# Fitting a nanobody to 5-carboxymethyl-2-hydroxymuconate isomerase

A helical surface that mixes oily side chains with serines, glutamines and acids poses a chemical problem: a binder must make up for the water it strips from each polar group it covers. Here that surface belongs to bacterial 5-carboxymethyl-2-hydroxymuconate isomerase. All structures and binding changes below are computed predictions, not observations.

Target: MPNVKIFIDEAQYGAARDGLAAFLPDMRTSLCSSLSVGNEAFQLAIIPVLGMPDQPQINVELFLLERPDRTRAMVTEVAGQLREQIGHATGQSVAVRIAMLDPETYVALK

Starting nanobody: EVQLVESGGGLVQPGGSLRLSCAASGFTFKPEYYIGWVRRAPGKGEELVARVKVGGGSTYYADSVKGRFTISADISKNTAYLQMNSLRVEDTAVYYCARSLGFIFTRGPSDIWGQGTLVTVSS

Backbone model:
């Protein structure tokens, strides 16, 4: 049940919005493939924020349920390639954070 | 059996060129697939150097190879290529070809990876 939030500094949002939005379908396909989930399991949104000027202008947060196939090594590889691809597509500095959720305690009602 | 087989690696002098091939067996390239070349230098992690959407319209090159490397895919031959020009010593690595359903290449079960071909750039 991946929940993906893409925070972009509002100073960059106007210039980057359309390009990043056009990138979202490929991003979902790529994450669904890498994480072995269907499209209907994803939440993916771009959120403009007011941030500090000396930090990455794009911050991507992923919340993922723990699964045996989602090892730290695999998740780190997904995060690294996502960071590189978004950075290349936008020309902006990018941070990626992935939090693993305990499926026995995490609750989502859709 | 579904596999990708790389070929065309070898020893080359700095400034030289090589063309890597990646042939699919047991499946057919489709326009929605992505083909990528990932390299691993001795003692280093993996780096995606180039990616192409088979049906066209989308390519990516790492900054380290931009302007020197060209990726292509040929559906009719079920083969992808990496043309590497102006090779440098730092391009020395094992080069892996991969097919993914998206632009992220992992070693997960949904991706198909080749066994790699060694490229050595040395004078």
């Amino acid at each position: 049940m991946p929940n993906v939030k893409i925070f972009i500094d509002e100073a960059q949002y106007g210039a980057a919005r359309d390009g990043l939005a056009a990138f979202l379908p490929d991003m979902r396909t790529s994450l669904c493939s890498s994480l072995s989930v269907g499209n209907e399991a994803f939440q993916l949104a771009i959120i403009p924020v007011l941030g500090m000027p000396d930090q990455p202008q794009i911050n991507v947060e992923l919340f993922l349920l723990e699964r045996p196939d989602r090892t730290r090594a695999m998740v780190t590889e997904v995060a690294g390639q996502l960071r590189e691809q978004i950075g290349h597509a936008t020309g902006q500095s990018v941070a990626v954070r992935i939090a693993m959720l305990d499926p026995e305690t995490y609750v989502a009602l859709k | 059996e579904v596999q990708l087989v790389e070929s065309g690696g070898g020893l080359v002098q700095p400034g030289g060129s090589l063309r890597l091939s990646c042939a699919a067996s047991g499946f057919t390239f489709k326009p929605e697939y992505y083909i990528g070349w990932v390299r691993r230098a001795p003692g280093k992690g993996e780096e995606l150097v180039a990616r192409v959407k088979v049906g066209g319209g989308s390519t990516y090159y790492a900054d380290s190879v931009k302007g020197r490397f060209t990726i292509s895919a040929d559906i009719s031959k079920n083969t992808a290529y990496l043309q590497m020009n102006s090779l440098r010593v730092e391009d020395t690595a094992v080069y892996y070809c991969a097919r993914s359903l998206g632009f992220i290449f992992t070693r997960g079960p949904s991706d198909i990876w080749g066994q790699g071909t060694l490229v050595t750039v040395s004078s």

Numbering is sequential along each chain. Each round makes replacements in the parent sequence, the best nanobody so far.

## The CDR3 loop

Round 1. How does Gly102→Asn + Ile104→Asn + Phe105→Tyr fare against the starting design?

Result: It is predicted to fare worse and is dropped. CDR3 becomes more polar, but neither design can be reliably placed on the target, so contacts offer no explanation.

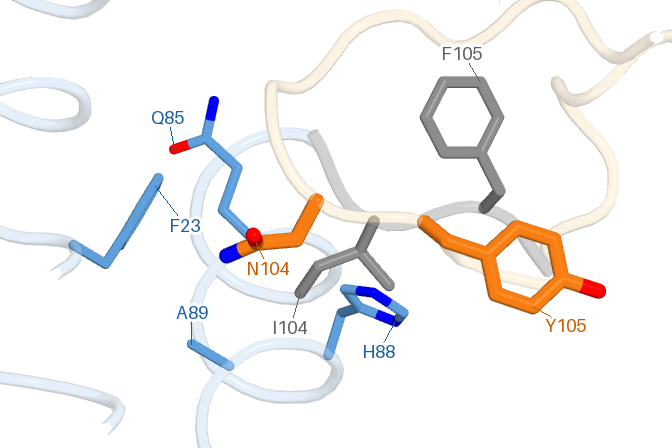
Ile104→Asn + Phe105→Tyr near target Phe23, Gln85 and His88, the old binder overlaid on the new pose (old side chains gray, new orange, target blue). The close-ups each come from a single predicted structure, whose polar contacts are dashed; the discussion ignores those that don't recur across predictions.

Round 2. Does Thr106→Val + Gly108→Asn retain, exceed or fall short of the parent's binding?

Result: Predicted binding far exceeds it, making this the parent sequence. A defined pose emerges, with Val106 against target Ser34, Glu77 and Val78, and Asn108 grazing target Ser33, Ser34 and Ser36. Trading threonine's hydroxyl for a methyl plausibly eases burial, though either replacement could be responsible.

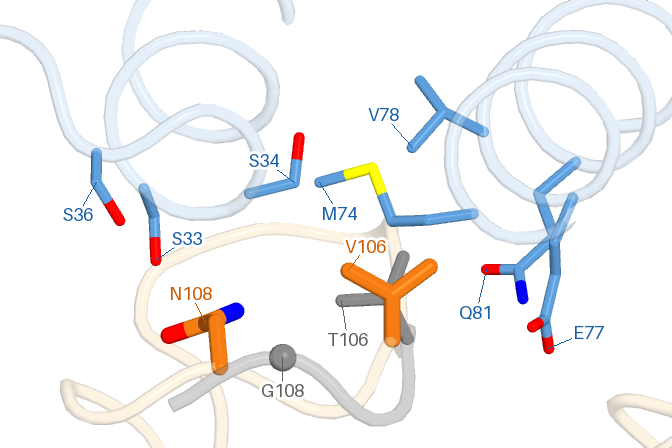
Thr106→Val + Gly108→Asn beside target Ser33, Ser34, Glu77 and Val78.

Round 3. Would Gly102→Ser + Phe103→Thr + Phe105→Tyr count as affinity maturation?

Result: No, modelled affinity erodes sharply, and the pose becomes uncertain. The parent's Phe103 nestles among target Phe23, Asp26, Met27, Ser30, Leu82 and Gln85, its backbone hydrogen-bonding to Ser30 and Gln85. Small, polar threonine probably cannot cover this partly oily patch.

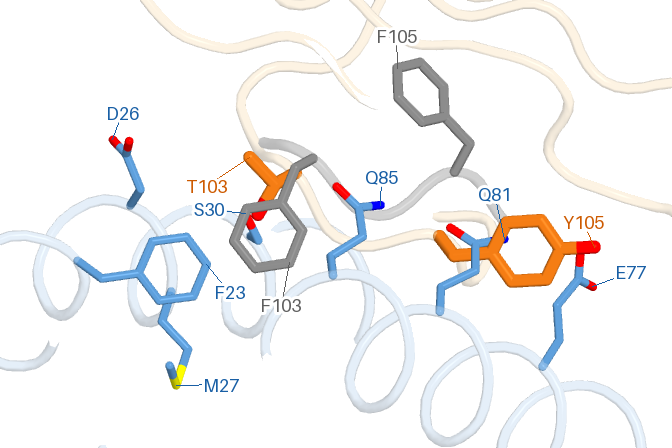
Phe103→Thr + Phe105→Tyr overlaid on the parent pose, near target Phe23, Met27 and Gln81.

## CDR3 and its neighbouring loops

Round 4. Does binding rise after Lys53→Asn + Ser110→His + Asp111→Thr?

Result: Yes, predicted binding rises greatly, and all three join the parent sequence. In CDR3, Ser110 only skimmed target Ser33, whereas His110 rests its ring on target Ser36 and hydrogen-bonds to it. Positions 53, in CDR2, and 111 give up faint contacts. The binder's Asn108 gains hydrogen bonds to the target backbone at Ser33 and Ser34, while Val106 leaves target Val78. Better polar pairing at this edge may explain the gain.

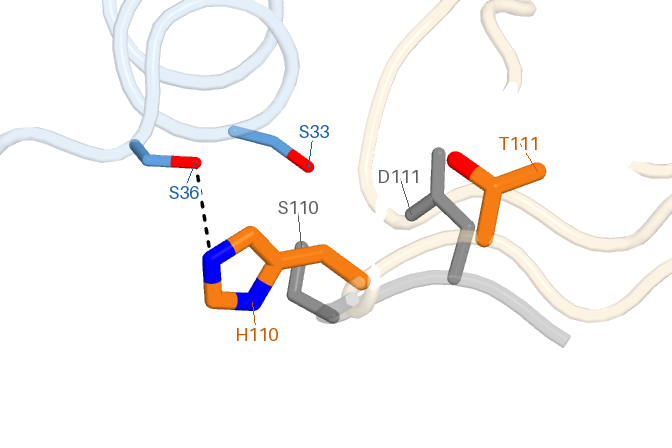
Ser110→His + Asp111→Thr beside target Ser33 and Ser36.

Round 5. Does Arg51→Thr + Gly102→Tyr + Phe103→Lys improve binding, or is it a liability?

Result: It is a major predicted liability, leaving no dependable pose. Threonine is probably too short to keep the hydrogen bond from CDR2's Arg51 to target Gln85, and lysine would bring charge to the patch that Phe103 covers.

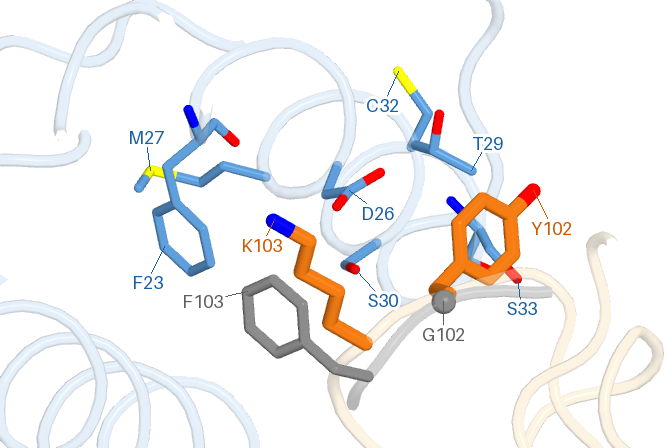
Phe103→Lys + Gly102→Tyr on the parent pose, near target Phe23, Met27 and Ser30.

Round 6. True or false: Ser100→Asp + Phe103→Gln + Ile104→Glu strengthens binding?

Result: False; computed binding is much weaker, with no settled placement. The parent's Ile104 lies against target Ser30, Leu31, Ser34, Val78, Gln81 and Leu82. Burying a carboxylate there is likely costly, as is losing the neighbouring aromatic ring.

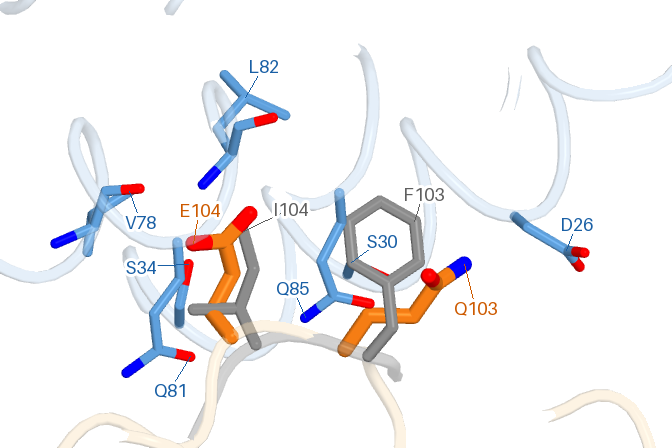
Phe103→Gln + Ile104→Glu on the parent pose, near target Val78, Leu82 and Gln85.

Round 7. How does Gly102→Arg + Phe103→Thr compare with the parent sequence?

Result: It fares far worse in the prediction, and its position is unresolved. Gly102 sits close to target Ser30, so arginine might crowd that helix while threonine underfills the space of Phe103.

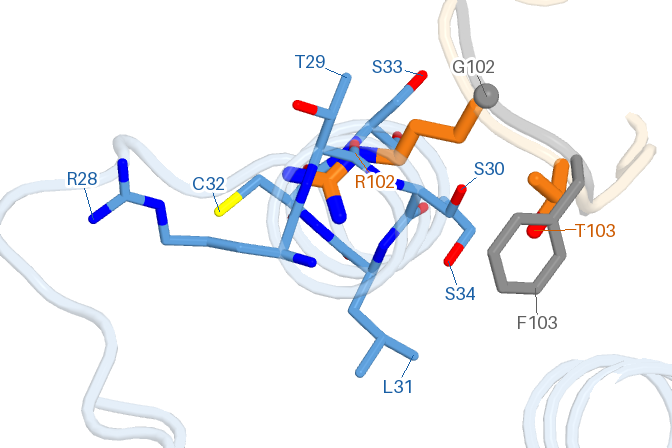
Gly102→Arg + Phe103→Thr on the parent pose, near target Thr29, Ser30 and Ser33.

Round 8. Does Phe103→Leu + Ile104→Val match, exceed or fall short of the parent's binding?

Result: It is predicted to fall far short, without a clear pose. Both side chains stay hydrophobic but shrink. This suggests that the surface around target Leu82, which both parent residues touch, needs size and shape as well as oiliness.

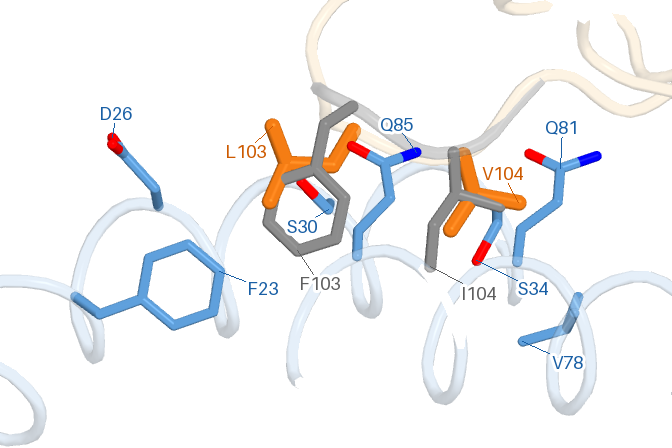
Phe103→Leu + Ile104→Val on the parent pose, near target Phe23, Ser30 and Val78.

## The rim of the interface

Round 9. Is Tyr34→Phe + Ser100→Gly an affinity-maturing change?

Result: No, expected affinity drops steeply and the placement turns doubtful. Tyr34, in CDR1, only brushes target Asp26, as Ser100 does target Ser33, so contacts explain little. The lost hydroxyls or glycine's flexibility might unsettle the loops.

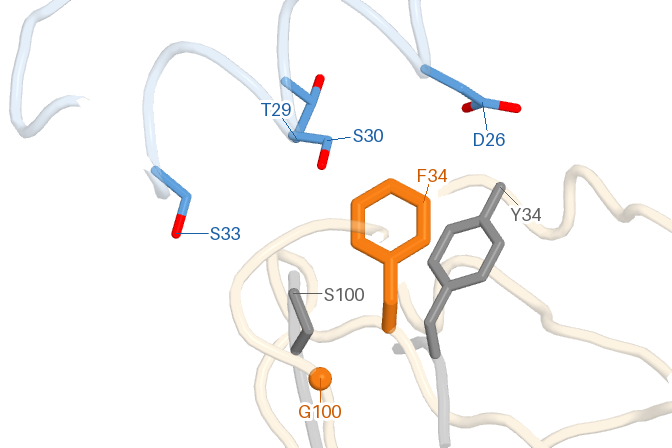
Tyr34→Phe + Ser100→Gly near target Asp26 and Ser33.

Round 10. Does binding rise with Arg51→Tyr + Leu101→Val?

Result: No, modelled binding falls a long way, although a pose persists. Tyr51 hydrogen-bonds to and leans on target Gln85, Val101 keeps leucine's light contacts, and binder Tyr60 gains a hydrogen bond to target Glu84. However, Leu48 loses target Gln81, Ile104 loses target Leu82, and Phe103 loses its backbone bond to target Gln85. Gains at the rim seem to come with a poorer central fit.

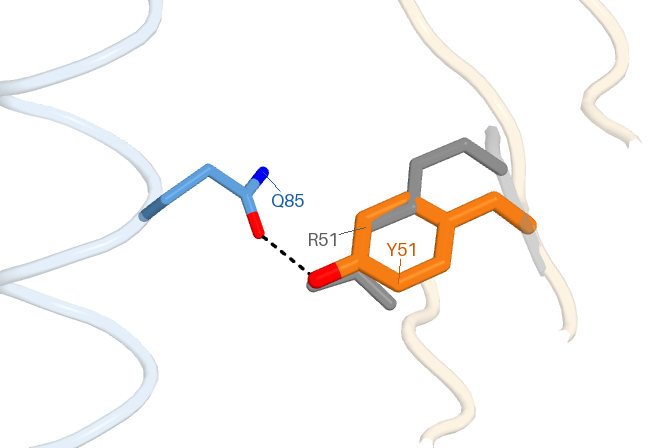
Arg51→Tyr beside target Gln85.

## The helical face and the adjoining target loop

Round 11. Is Thr59→Tyr + Ile104→Tyr + His110→Lys an improvement or a liability?

Result: It is computed to be a severe liability, with no trustworthy pose. Tyrosine may be too bulky for the space of Ile104, and lysine may not reproduce histidine's fit to target Ser36. Thr59, in CDR2, hardly reaches target His88.

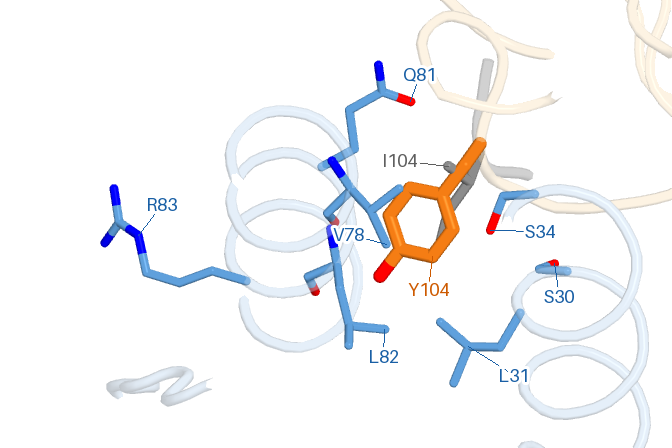
Ile104→Tyr on the parent pose, near target Leu31, Val78 and Leu82.

Round 12. True or false: Phe103→Leu + Val106→Thr + His110→Ser tightens binding?

Result: False; predicted binding weakens greatly and the pose is unclear. Two positions revert to their starting residues, plausibly loosening the hold on target Ser34 and Ser36, while position 103 loses its ring.

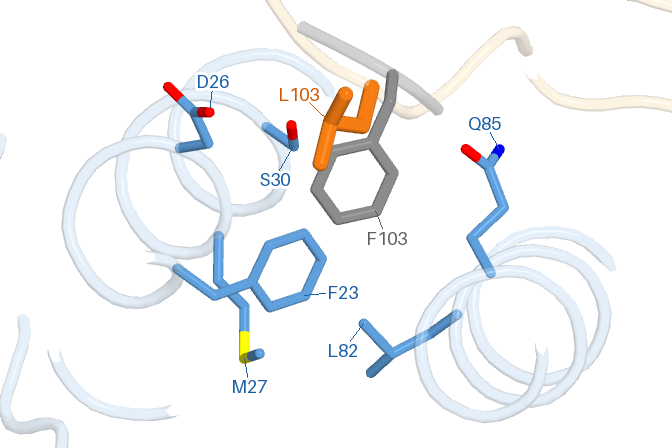
Phe103→Leu on the parent pose, near target Phe23, Met27 and Leu82.

Round 13. How does Leu101→Gln + Phe103→Met + Asn108→His fare beside the parent sequence?

Result: It is expected to fare much worse and cannot be placed reliably. Methionine is oily but lacks a flat, rigid face, and histidine may miss the bonds that Asn108 makes to the target backbone.

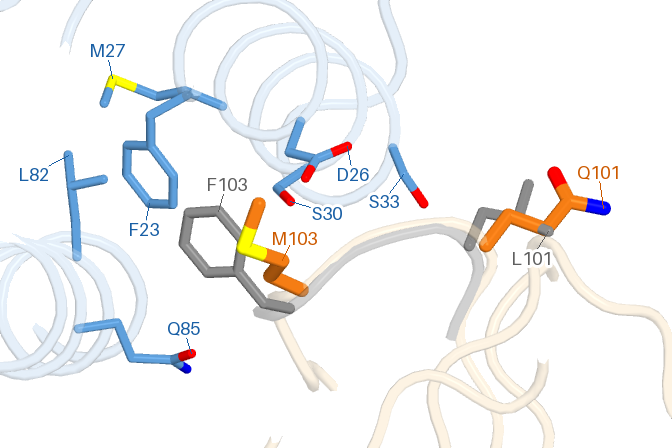
Leu101→Gln + Phe103→Met on the parent pose, near target Phe23, Met27 and Ser33.

Round 14. Does Leu101→Thr + Ile104→Gln retain, exceed or fall short of the parent's binding?

Result: Modelled binding falls far short, with no firm pose. Leu101 only skims target Thr29 and Ser33, so the likelier cost is a polar amide among target Leu31, Val78 and Leu82.

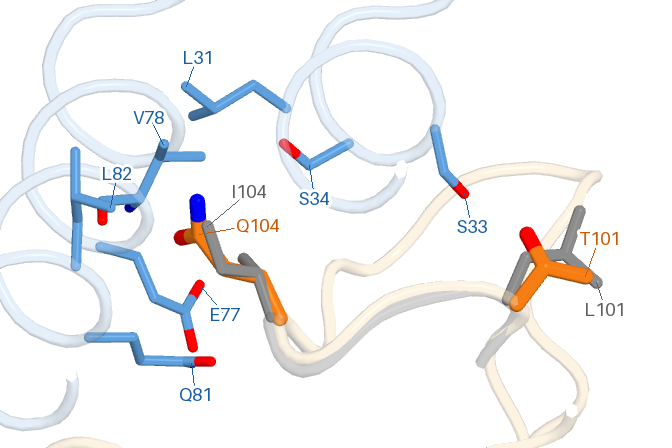
Leu101→Thr + Ile104→Gln on the parent pose, near target Leu31, Ser33 and Val78.

Round 15. Would Ser100→Arg + Val106→Thr mature affinity?

Result: No, predicted affinity erodes heavily and the placement is uncertain. Threonine restores a hydroxyl where valine meets target Ser34 and Glu77. That cost would agree with round 2, but arginine could also crowd target Ser33.

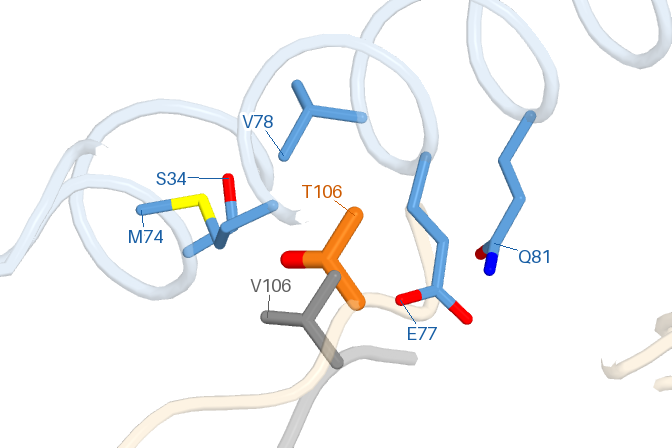
Val106→Thr on the parent pose, near target Ser34 and Glu77.

Round 16. Does binding rise after Phe103→Leu + Ile104→Val + Val106→Asn?

Result: No, computed binding falls sharply, leaving no convincing pose. The pair from round 8 returns with a polar residue at 106, probably thinning the hydrophobic contact along CDR3.

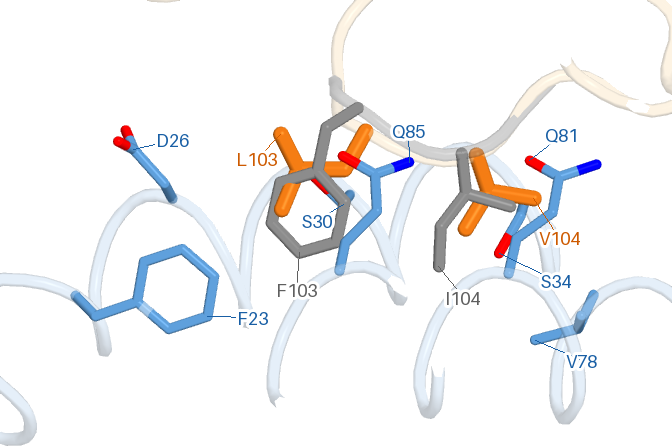
Phe103→Leu + Ile104→Val on the parent pose, near target Phe23, Ser34 and Val78.

Round 17. Does Arg51→Tyr + Phe105→Asn help binding, or is it a liability?

Result: It is a large predicted liability, and the pose is unresolved. Phe105 bonds to target Gln81 through its backbone, which asparagine could also do, so the ring may instead support the loop's shape. Tyr51, shared with round 10, may also contribute.

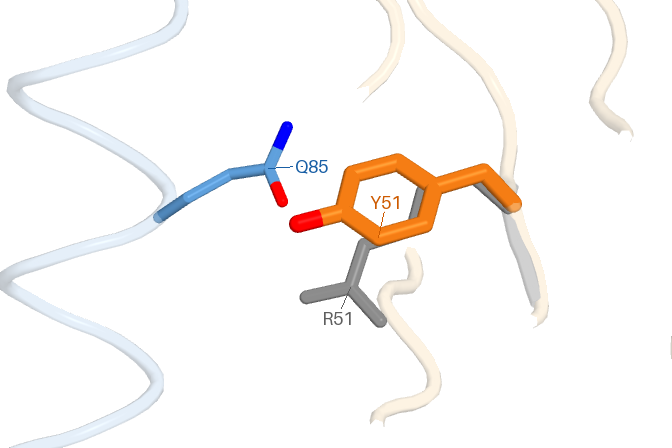
Arg51→Tyr on the parent pose, beside target Gln85.

## The whole interface

The best design combines rounds 2 and 4: Lys53→Asn + Thr106→Val + Gly108→Asn + Ser110→His + Asp111→Thr. It has a confidently modelled interface and is predicted to bind far better than the start.

Final nanobody: EVQLVESGGGLVQPGGSLRLSCAASGFTFKPEYYIGWVRRAPGKGEELVARVNVGGGSTYYADSVKGRFTISADISKNTAYLQMNSLRVEDTAVYYCARSLGFIFVRNPHTIWGQGTLVTVSS

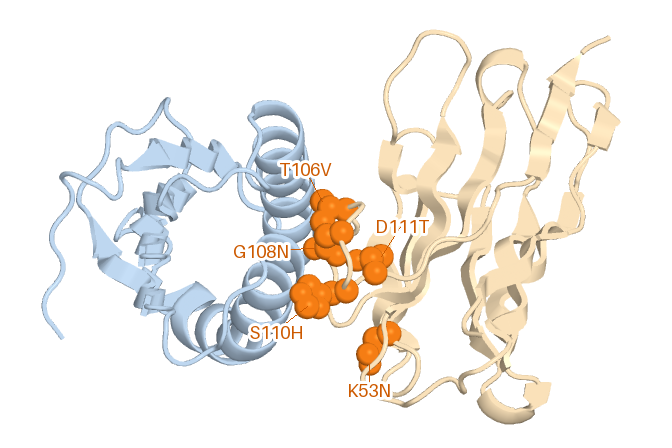
The final complex, target pale blue and binder pale orange, with side chains that differ from the start as orange spheres.

What does this target want from a binder? Replacements always come in groups here, so individual preferences are inferences.

The predictions favor a hydrophobic CDR3 centre on the target helices: aromatic Phe103, branched Ile104 and small, nonpolar Val106. Beside it they favor hydrogen-bonding side chains, with Asn108 reaching the target backbone at Ser33 and Ser34, His110 meeting target Ser36, and Arg51 meeting target Gln85. The binder's framework Leu48 and CDR2 Tyr60 extend the packing.

They argue against shrinking 103 or 104, adding polarity or charge to the hydrophobic trio, and placing tyrosine at 104 or 51. Even lightly touching positions, such as 34 and 100, deserve caution. Two possible repulsions remain untested: binder Glu46 near target Glu77, and binder Asp63 near target Glu84.